# A nanobody against biotin carboxyl carrier protein, swap by swap

The target was bacterial biotin carboxyl carrier protein, which carries biotin between the active sites of acetyl-CoA carboxylase. The site combined a patch of beta strands with neighbouring loops, one rich in proline and glycine.

Target sequence: MKEEDLLKKLVQFMKEEGLLELEIRRWGRHIRIVRGHTKPSPTTPREEEPQELPRTEDNLYTIKAPMVGMFYRAPGPGAEPFVREGDRVRVGQTVCIIEAMKIMNEIESEVDGTIVEVLAENAQPVEYGQELFLVRLD

Starting nanobody: EVQLVESGGGLVQAGGSLRLSCAASGFVFSDNIFGWYRQAPGKQRVVVASIFSGGGTYYPDSVKGRFTISRDNAKNTVYLQMNSLKPEDTAVYYCAKSGGSDIDDVHWGQGTQVTVSS

The predicted pose of the binder on its target:
């Protein structure tokens, strides 16, 4: 059985059972599958938190890749990243570069806010519409 | 062992040209991002050119149009062509590389001196 066939069966099983995360450790292998963008917080209680505290989670915005290409957080080796988690950003501020066909495309924030999380990995490919940054709006 | 060895520095008159080379070894060259930096006496090291794995380039305004970074993957070498040199370009020039998602994992060469006389 090909690895792809195994993975497809596991994802289908997760969908049928309503599972959000599946982890298997067998034969010196470690497979972990997490569905969707329902990521556990690393500080995490996945279980019920007292979510009834009035938190304004509707102030979140995701900056997404406007094109396919290679994602870069900085203008070169050893340079400061355009943004880090916790940084303030403003409309028009460069947050990353996507390199496509040798063109360095500076991607600007569409919002004013604070970077909560960098969702893409430096020097890795991104797809059109892939989430790059999670921003808490002002 | 990662090695970056710069060469091609020297003394040149203002308006002149130099080509710096950075010979690289000890890693997969084509997957890496390279940059040229310079440090003038008493100043901080600053980027003057970057070239990314897909061939895209970046230049600060101070050198844009005068400096050109390039790479030759077959020779494992990065170049900096410097034209229309000014006395303000006098500095030690360093080659740098990064190859992974860890943006803090940077390797530097030993540097080569460029001196531009008026």
């Amino acid at each position: 059985m090909k690895e792809e066939d195994l993975l497809k069966k596991l994802v289908q099983f997760m969908k049928e059972e309503g599972l959000l995360e599946l982890e298997i450790r067998r034969w010196g292998r470690h497979i972990r599958i997490v569905r969707g963008h329902t990521k556990p917080s690393p500080t995490t209680p996945r279980e019920e938190e007292p979510q009834e505290l009035p938190r304004t989670e509707d102030n979140l915005y995701t900056i997404k890749a406007p094109m396919v290409g290679m994602f870069y957080r900085a203008p070169g080796p050893g340079a400061e990243p355009f943004v880090r988690e916790g940084d303030r950003v403003r409309v028009g501020q460069t947050v990353c570069i996507i390199e496509a066909m040798k063109i360095m495309n500076e991607i600007e924030s569409e919002v004013d806010g604070t970077i909560v999380e960098v969702l893409a990995e430096n020097a890795q490919p991104v797809e059109y519409g892939q989430e790059l940054f999670l921003v808490r709006l002002d | 062992e990662v090695q970056l060895v710069e060469s091609g520095g020297g003394l040149v008159q203002a308006g002149g040209s130099l080509r710096l080379s950075c010979a690289a070894s000890g890693f997969v060259f084509s997957d890496n991002i390279f940059g040229w930096y310079r440090q003038a006496p008493g100043k901080q090291r600053v980027v003057v050119a970057s070239i990314f794995s897909g061939g895209g380039t970046y230049y600060p305004d101070s050198v844009k149009g005068r400096f050109t970074i390039s790479r030759d993957n077959a020779k494992n070498t990065v170049y900096l062509q410097m034209n229309s040199l000014k006395p303000e370009d006098t500095a030690v020039y360093y080659c740098a590389k990064s190859g992974g998602s860890d943006i803090d994992d940077v390797h530097w060469g030993q540097g080569t001196q460029v001196t531009v006389s008026s």

All structures and binding effects here were predicted computationally, and none was measured. Numbering runs sequentially along each chain rather than following an antibody scheme.

At the start, the binder's F52 lay against target Y72, P75 and M104, while its CDR2 glycines G54, G55 and G56 made backbone hydrogen bonds to target E99. Binder Y37 and S50 bonded to the backbone of the proline-rich loop.

## Step 1: F52Q/S101L

The prediction flagged F52Q/S101L as sharply down in affinity. In CDR3, S101 had only grazed target E121 and N122, whereas F52 had covered target Y72, P75 and M104. Putting a polar amide on that hydrophobic patch was the likelier problem, but the variant could not be placed reliably. The starting design remained the parent sequence.

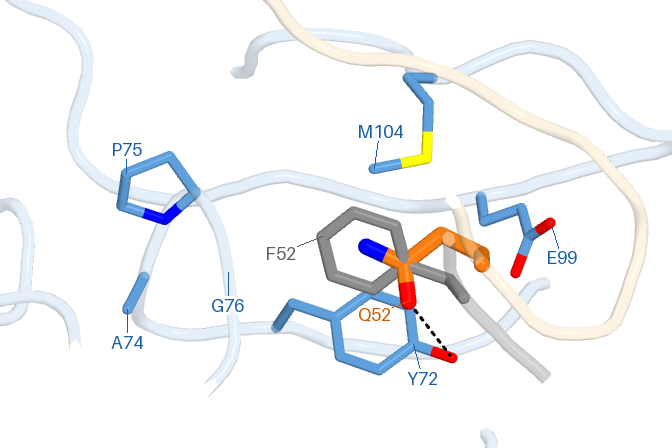
F52Q near target Y72, P75 and M104, with the old side chain gray, the new one orange and target residues blue. These views use one predicted model apiece and draw its polar contacts as dashes; the description keeps to bonds found in a majority of the models.

## Step 2: I33V/I103M

It seemed that I33V/I103M left predicted affinity higher. In CDR1, the smaller valine kept isoleucine's contacts with target Y72 and P77. In CDR3, methionine retained target P81 and N122 and added R73, perhaps through its longer, more flexible reach. Either swap could have helped, and both entered the parent sequence.

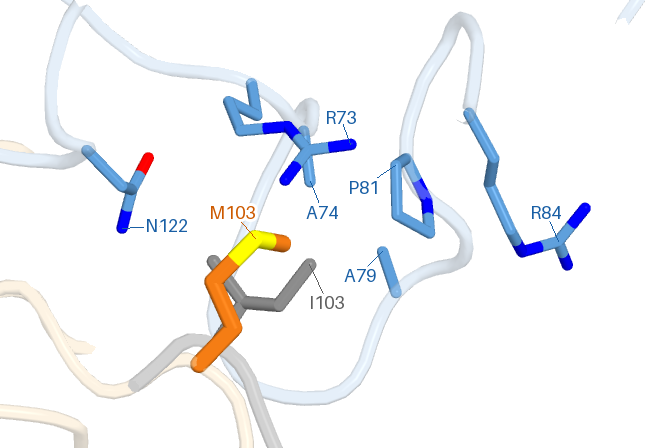
I103M beside target R73, P81 and N122.

## Step 3: G56M/G100L/S101H

The G56M/G100L/S101H variant's computed affinity decreased steeply, and it was dropped. No trustworthy complex emerged. G100 and S101 had only brushed the region around target N122, but G56 had bonded to target E99, so I suspected that a side chain there disturbed the CDR2 turn.

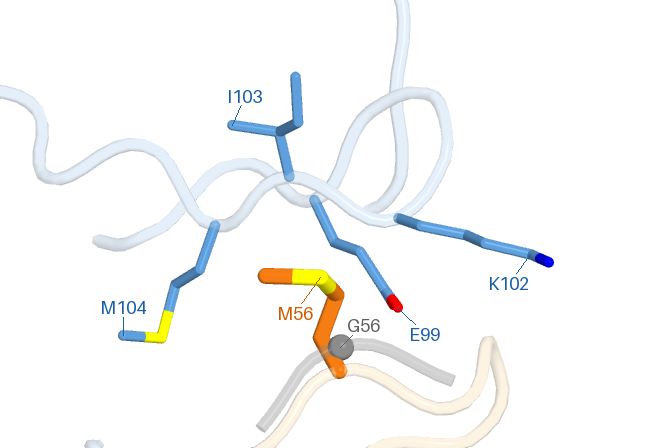
G56M with target E99, K102 and M104.

## Step 4: S101D/M103A

Predicted affinity for S101D/M103A went down, so the parent sequence stood. Alanine gave up methionine's packing against target R73, P81 and N122, and D101 found no lasting partner. A new contact between binder Y37 and target A79 apparently did not make up the difference.

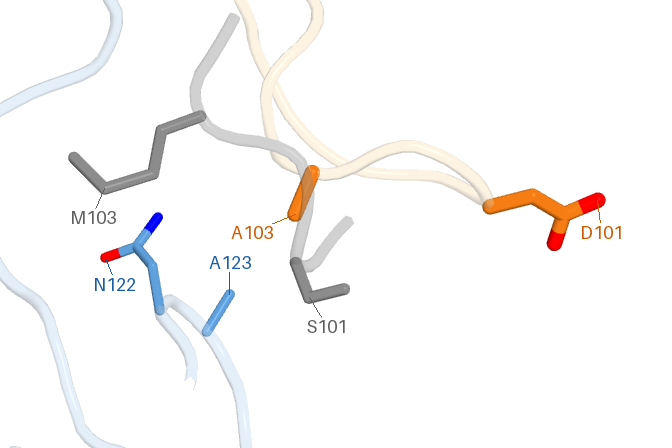
M103A and S101D near target N122 and A123, with the old binder superposed on the new pose.

## Step 5: S53L/G100H/S101E

As I read the prediction, S53L/G100H/S101E was a gain for binding, and all three swaps were kept. Where glycine had offered little, H100 lay against target M70, Y72 and A123 and hydrogen-bonded to Y72. That plausibly offset losing the bond from binder S53 to the same tyrosine, since neither L53 nor E101 held a steady contact. Elsewhere, framework V47 met target P75, and binder M103 shifted from target R73 toward Y72 and G76.

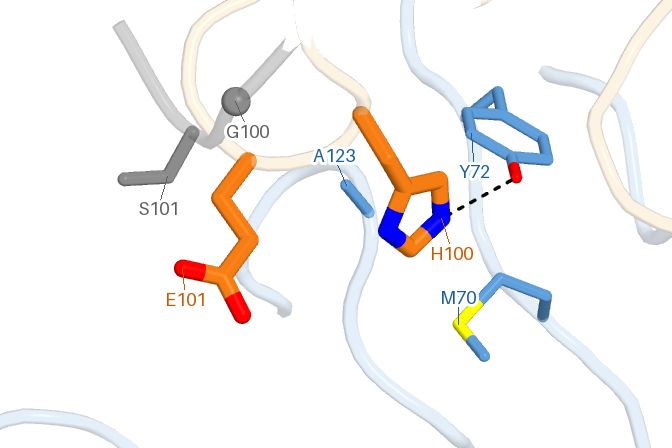
G100H and S101E with target M70, Y72 and A123, the old binder overlaid on the new pose.

## Step 6: F34V/S98A/G99K

For F34V/S98A/G99K, the computed affinity pointed up, making this the parent sequence. The contacts did not explain why. Positions 34 and 98 still only skimmed target P77, position 99 still had no stable partner, and binder M103 actually lost contacts with target Y72, G76 and G78.

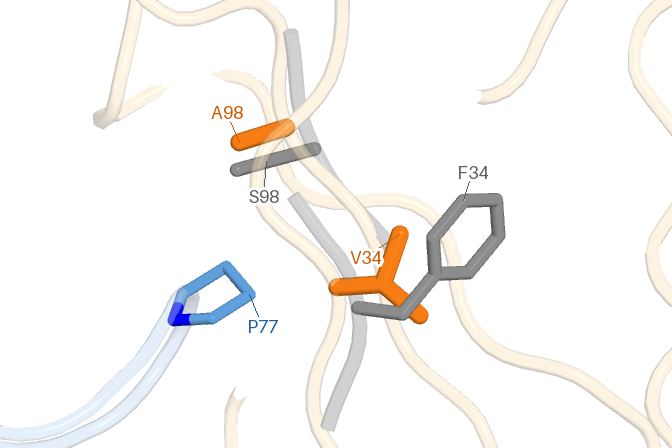
F34V and S98A beside target P77.

## Step 7: V34F/L53T/H100P

V34F/L53T/H100P appeared to leave modelled affinity lower and was set aside. H100 had packed against target M70 and A123 and bonded to the A123 backbone. Proline, which cannot donate a hydrogen bond, made only glancing contacts. Positions 34 and 53 stayed peripheral, although restoring F34 may also have undone part of the previous gain.

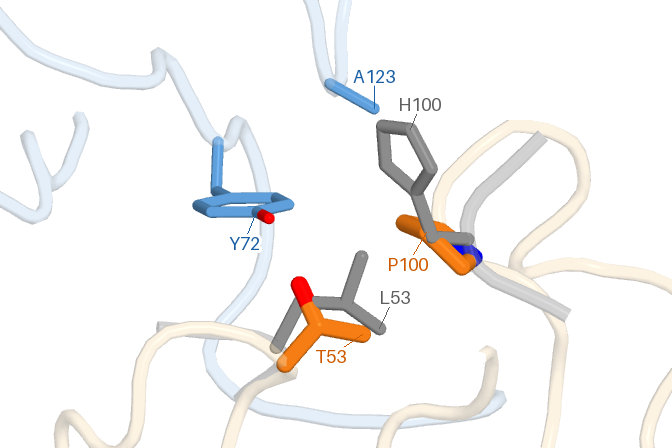
H100P and L53T near target Y72 and A123, with the old binder aligned to the new pose.

## Step 8: G56K/Y58L/A98I

The G56K/Y58L/A98I variant's predicted affinity fell a long way, with no dependable binding geometry, and it was discarded. The swaps added bulk where G56 had bonded to target E99, removed the ring resting on target P75, and enlarged a small residue beside target P77. Any of these could have spoiled the fit.

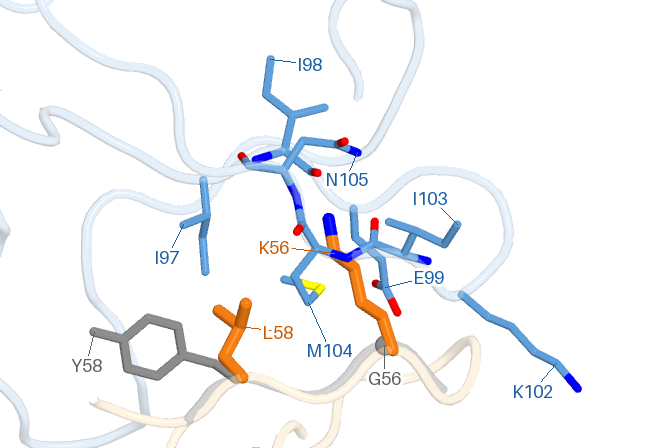
G56K and Y58L near target I97, E99 and M104, with the variant superposed on the earlier pose.

## Step 9: F52L/Y58L

Predicted affinity for F52L/Y58L went far down, leaving the parent sequence unchanged. Both leucines still packed, L52 against target Y72, E99 and M104, and L58 against target P75, I97 and M104. Binder H100, however, lost its hold on target M70 and A123. I inferred that hydrophobicity alone was insufficient and that at least one flat ring helped seat the binder.

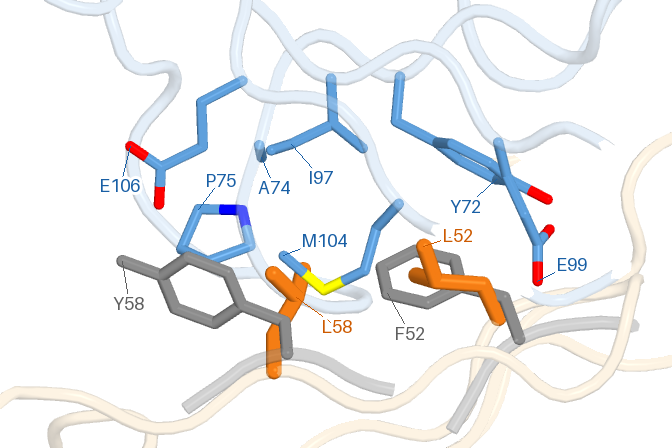
F52L and Y58L against target Y72, P75, I97 and M104.

## Step 10: S30D/L53S/H100G

To my eye, S30D/L53S/H100G was a loss for predicted binding, and it went no further. Position 30 stayed out of contact, and S53 did not recover its bond to target Y72. G100 surrendered histidine's packing on target M70 and A123 and its hydrogen bond, again suggesting that the histidine mattered.

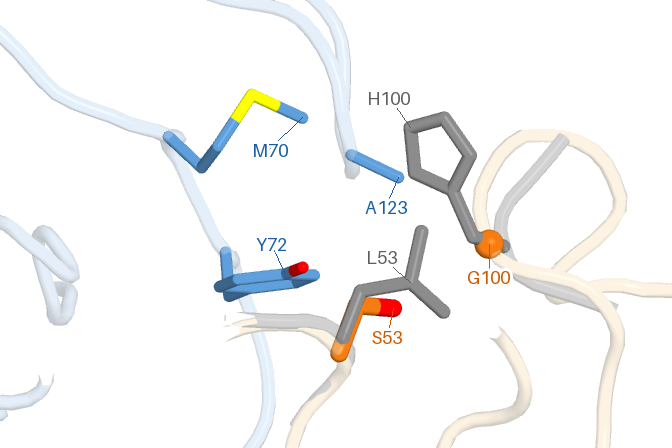
H100G and L53S with target M70, Y72 and A123.

## Step 11: Y58H/A98R

Y58H/A98R came back flagged as far lower in computed affinity and was rejected. H58 traded packing on target P75 for I97 and a hydrogen bond to target E106, while R98 bonded to the target's P77 backbone. Meanwhile, binder F52 lost target I97 and binder H100 lost target M70. The new bonds may have come at the expense of overall fit.

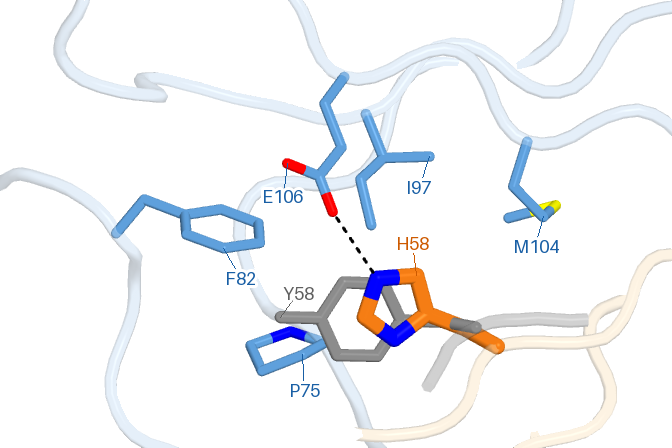
Y58H among target P75, I97 and E106.

## Step 12: F52H/T57S

It seemed that F52H/T57S left expected affinity much lower, so neither swap was kept. H52 held target Y72 and M104 but lost I97, while S57, like threonine, merely brushed target K102 and M104. The more polar imidazole probably suited this greasy patch poorly.

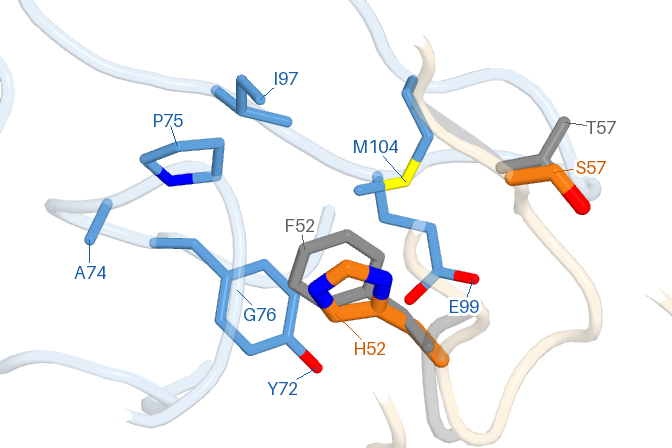
F52H and T57S near target Y72, I97 and M104.

## Step 13: G56N/A98Y

The G56N/A98Y variant's modelled affinity decreased heavily, and the parent sequence stayed. Without a credible complex, I could only guess that asparagine disturbed the turn at target E99, or that tyrosine crowded target P77, which alanine had just grazed.

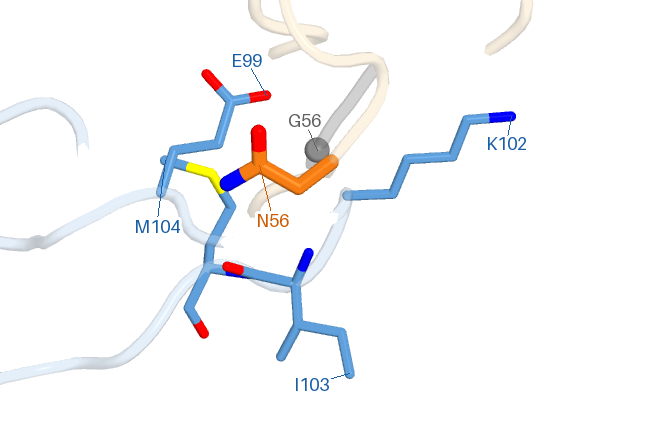
G56N near target E99, K102 and M104, with the variant overlaid on the earlier pose.

## Step 14: G55R/H100F

Predicted affinity for G55R/H100F dropped sharply, and the pair was abandoned. R55 lost the backbone bond to target E99 and sat near target K102, where like charges may have repelled. F100 kept target M70 but lacked the polar ring atoms to bond to target A123.

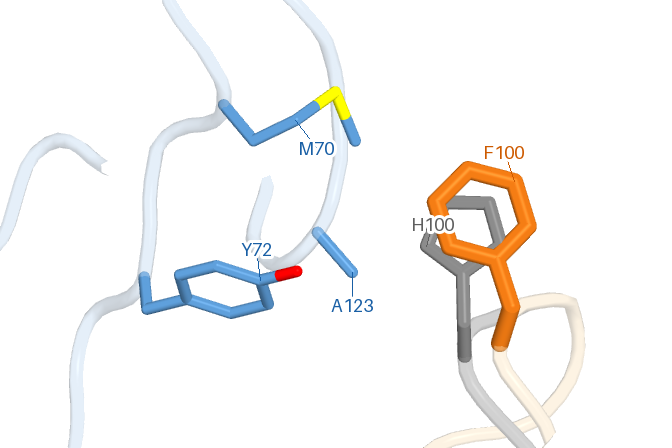
H100F beside target M70, Y72 and A123.

## Step 15: G55E/V106D

The way I saw it, G55E/V106D was a predicted gain for binding, and both swaps were adopted. E55 preserved the backbone bond to target E99, so glycine was not essential there, and D106 packed on target P77 and G78 as valine had. Binder Y37, F52 and Y58 gained packing on target P77, P75 and F82, respectively. This perhaps outweighed the loss of hydrogen bonds to target A79 and A123, and of H100's contact with target M70.

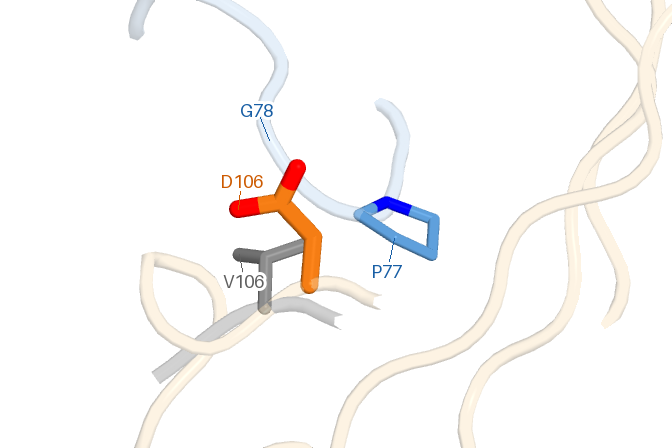
V106D against target P77 and G78.

## The final design

The last parent sequence was the best overall, with predicted binding far better than at the start. It carried I33V/F34V/S53L/G55E/S98A/G99K/G100H/S101E/I103M/V106D.

Final sequence: EVQLVESGGGLVQAGGSLRLSCAASGFVFSDNVVGWYRQAPGKQRVVVASIFLGEGTYYPDSVKGRFTISRDNAKNTVYLQMNSLKPEDTAVYYCAKAKHEDMDDDHWGQGTQVTVSS

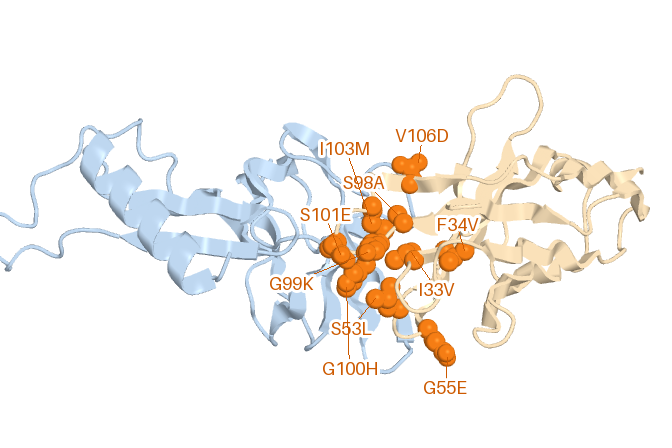
The final complex, with the target pale blue, the binder pale orange and side chains changed from the start as orange spheres.

## What this target wants from a binder

The predictions favored aromatic packing from CDR2, with F52 over target Y72, P75, I97 and M104, and Y58 against target P75, F82 and E106. Every variant replacing either ring fared far worse. They also favored backbone bonds from binder positions 54 to 56 to target E99, with glycine at 56 and glycine or glutamate at 55.

In CDR3, they preferred histidine at 100, able both to pack and to hydrogen-bond near target Y72 and A123, along with a small residue at 98 and methionine at 103. Binder V33, Y37, V47, S50 and D106 lined the proline-rich loop, and framework K64 formed a salt bridge with target E106.

The patterns to avoid were polar or aliphatic replacements at 52 and 58, added bulk at 56 or 98, and arginine at 55. Because swaps always came in groups, each of these preferences remained an inference.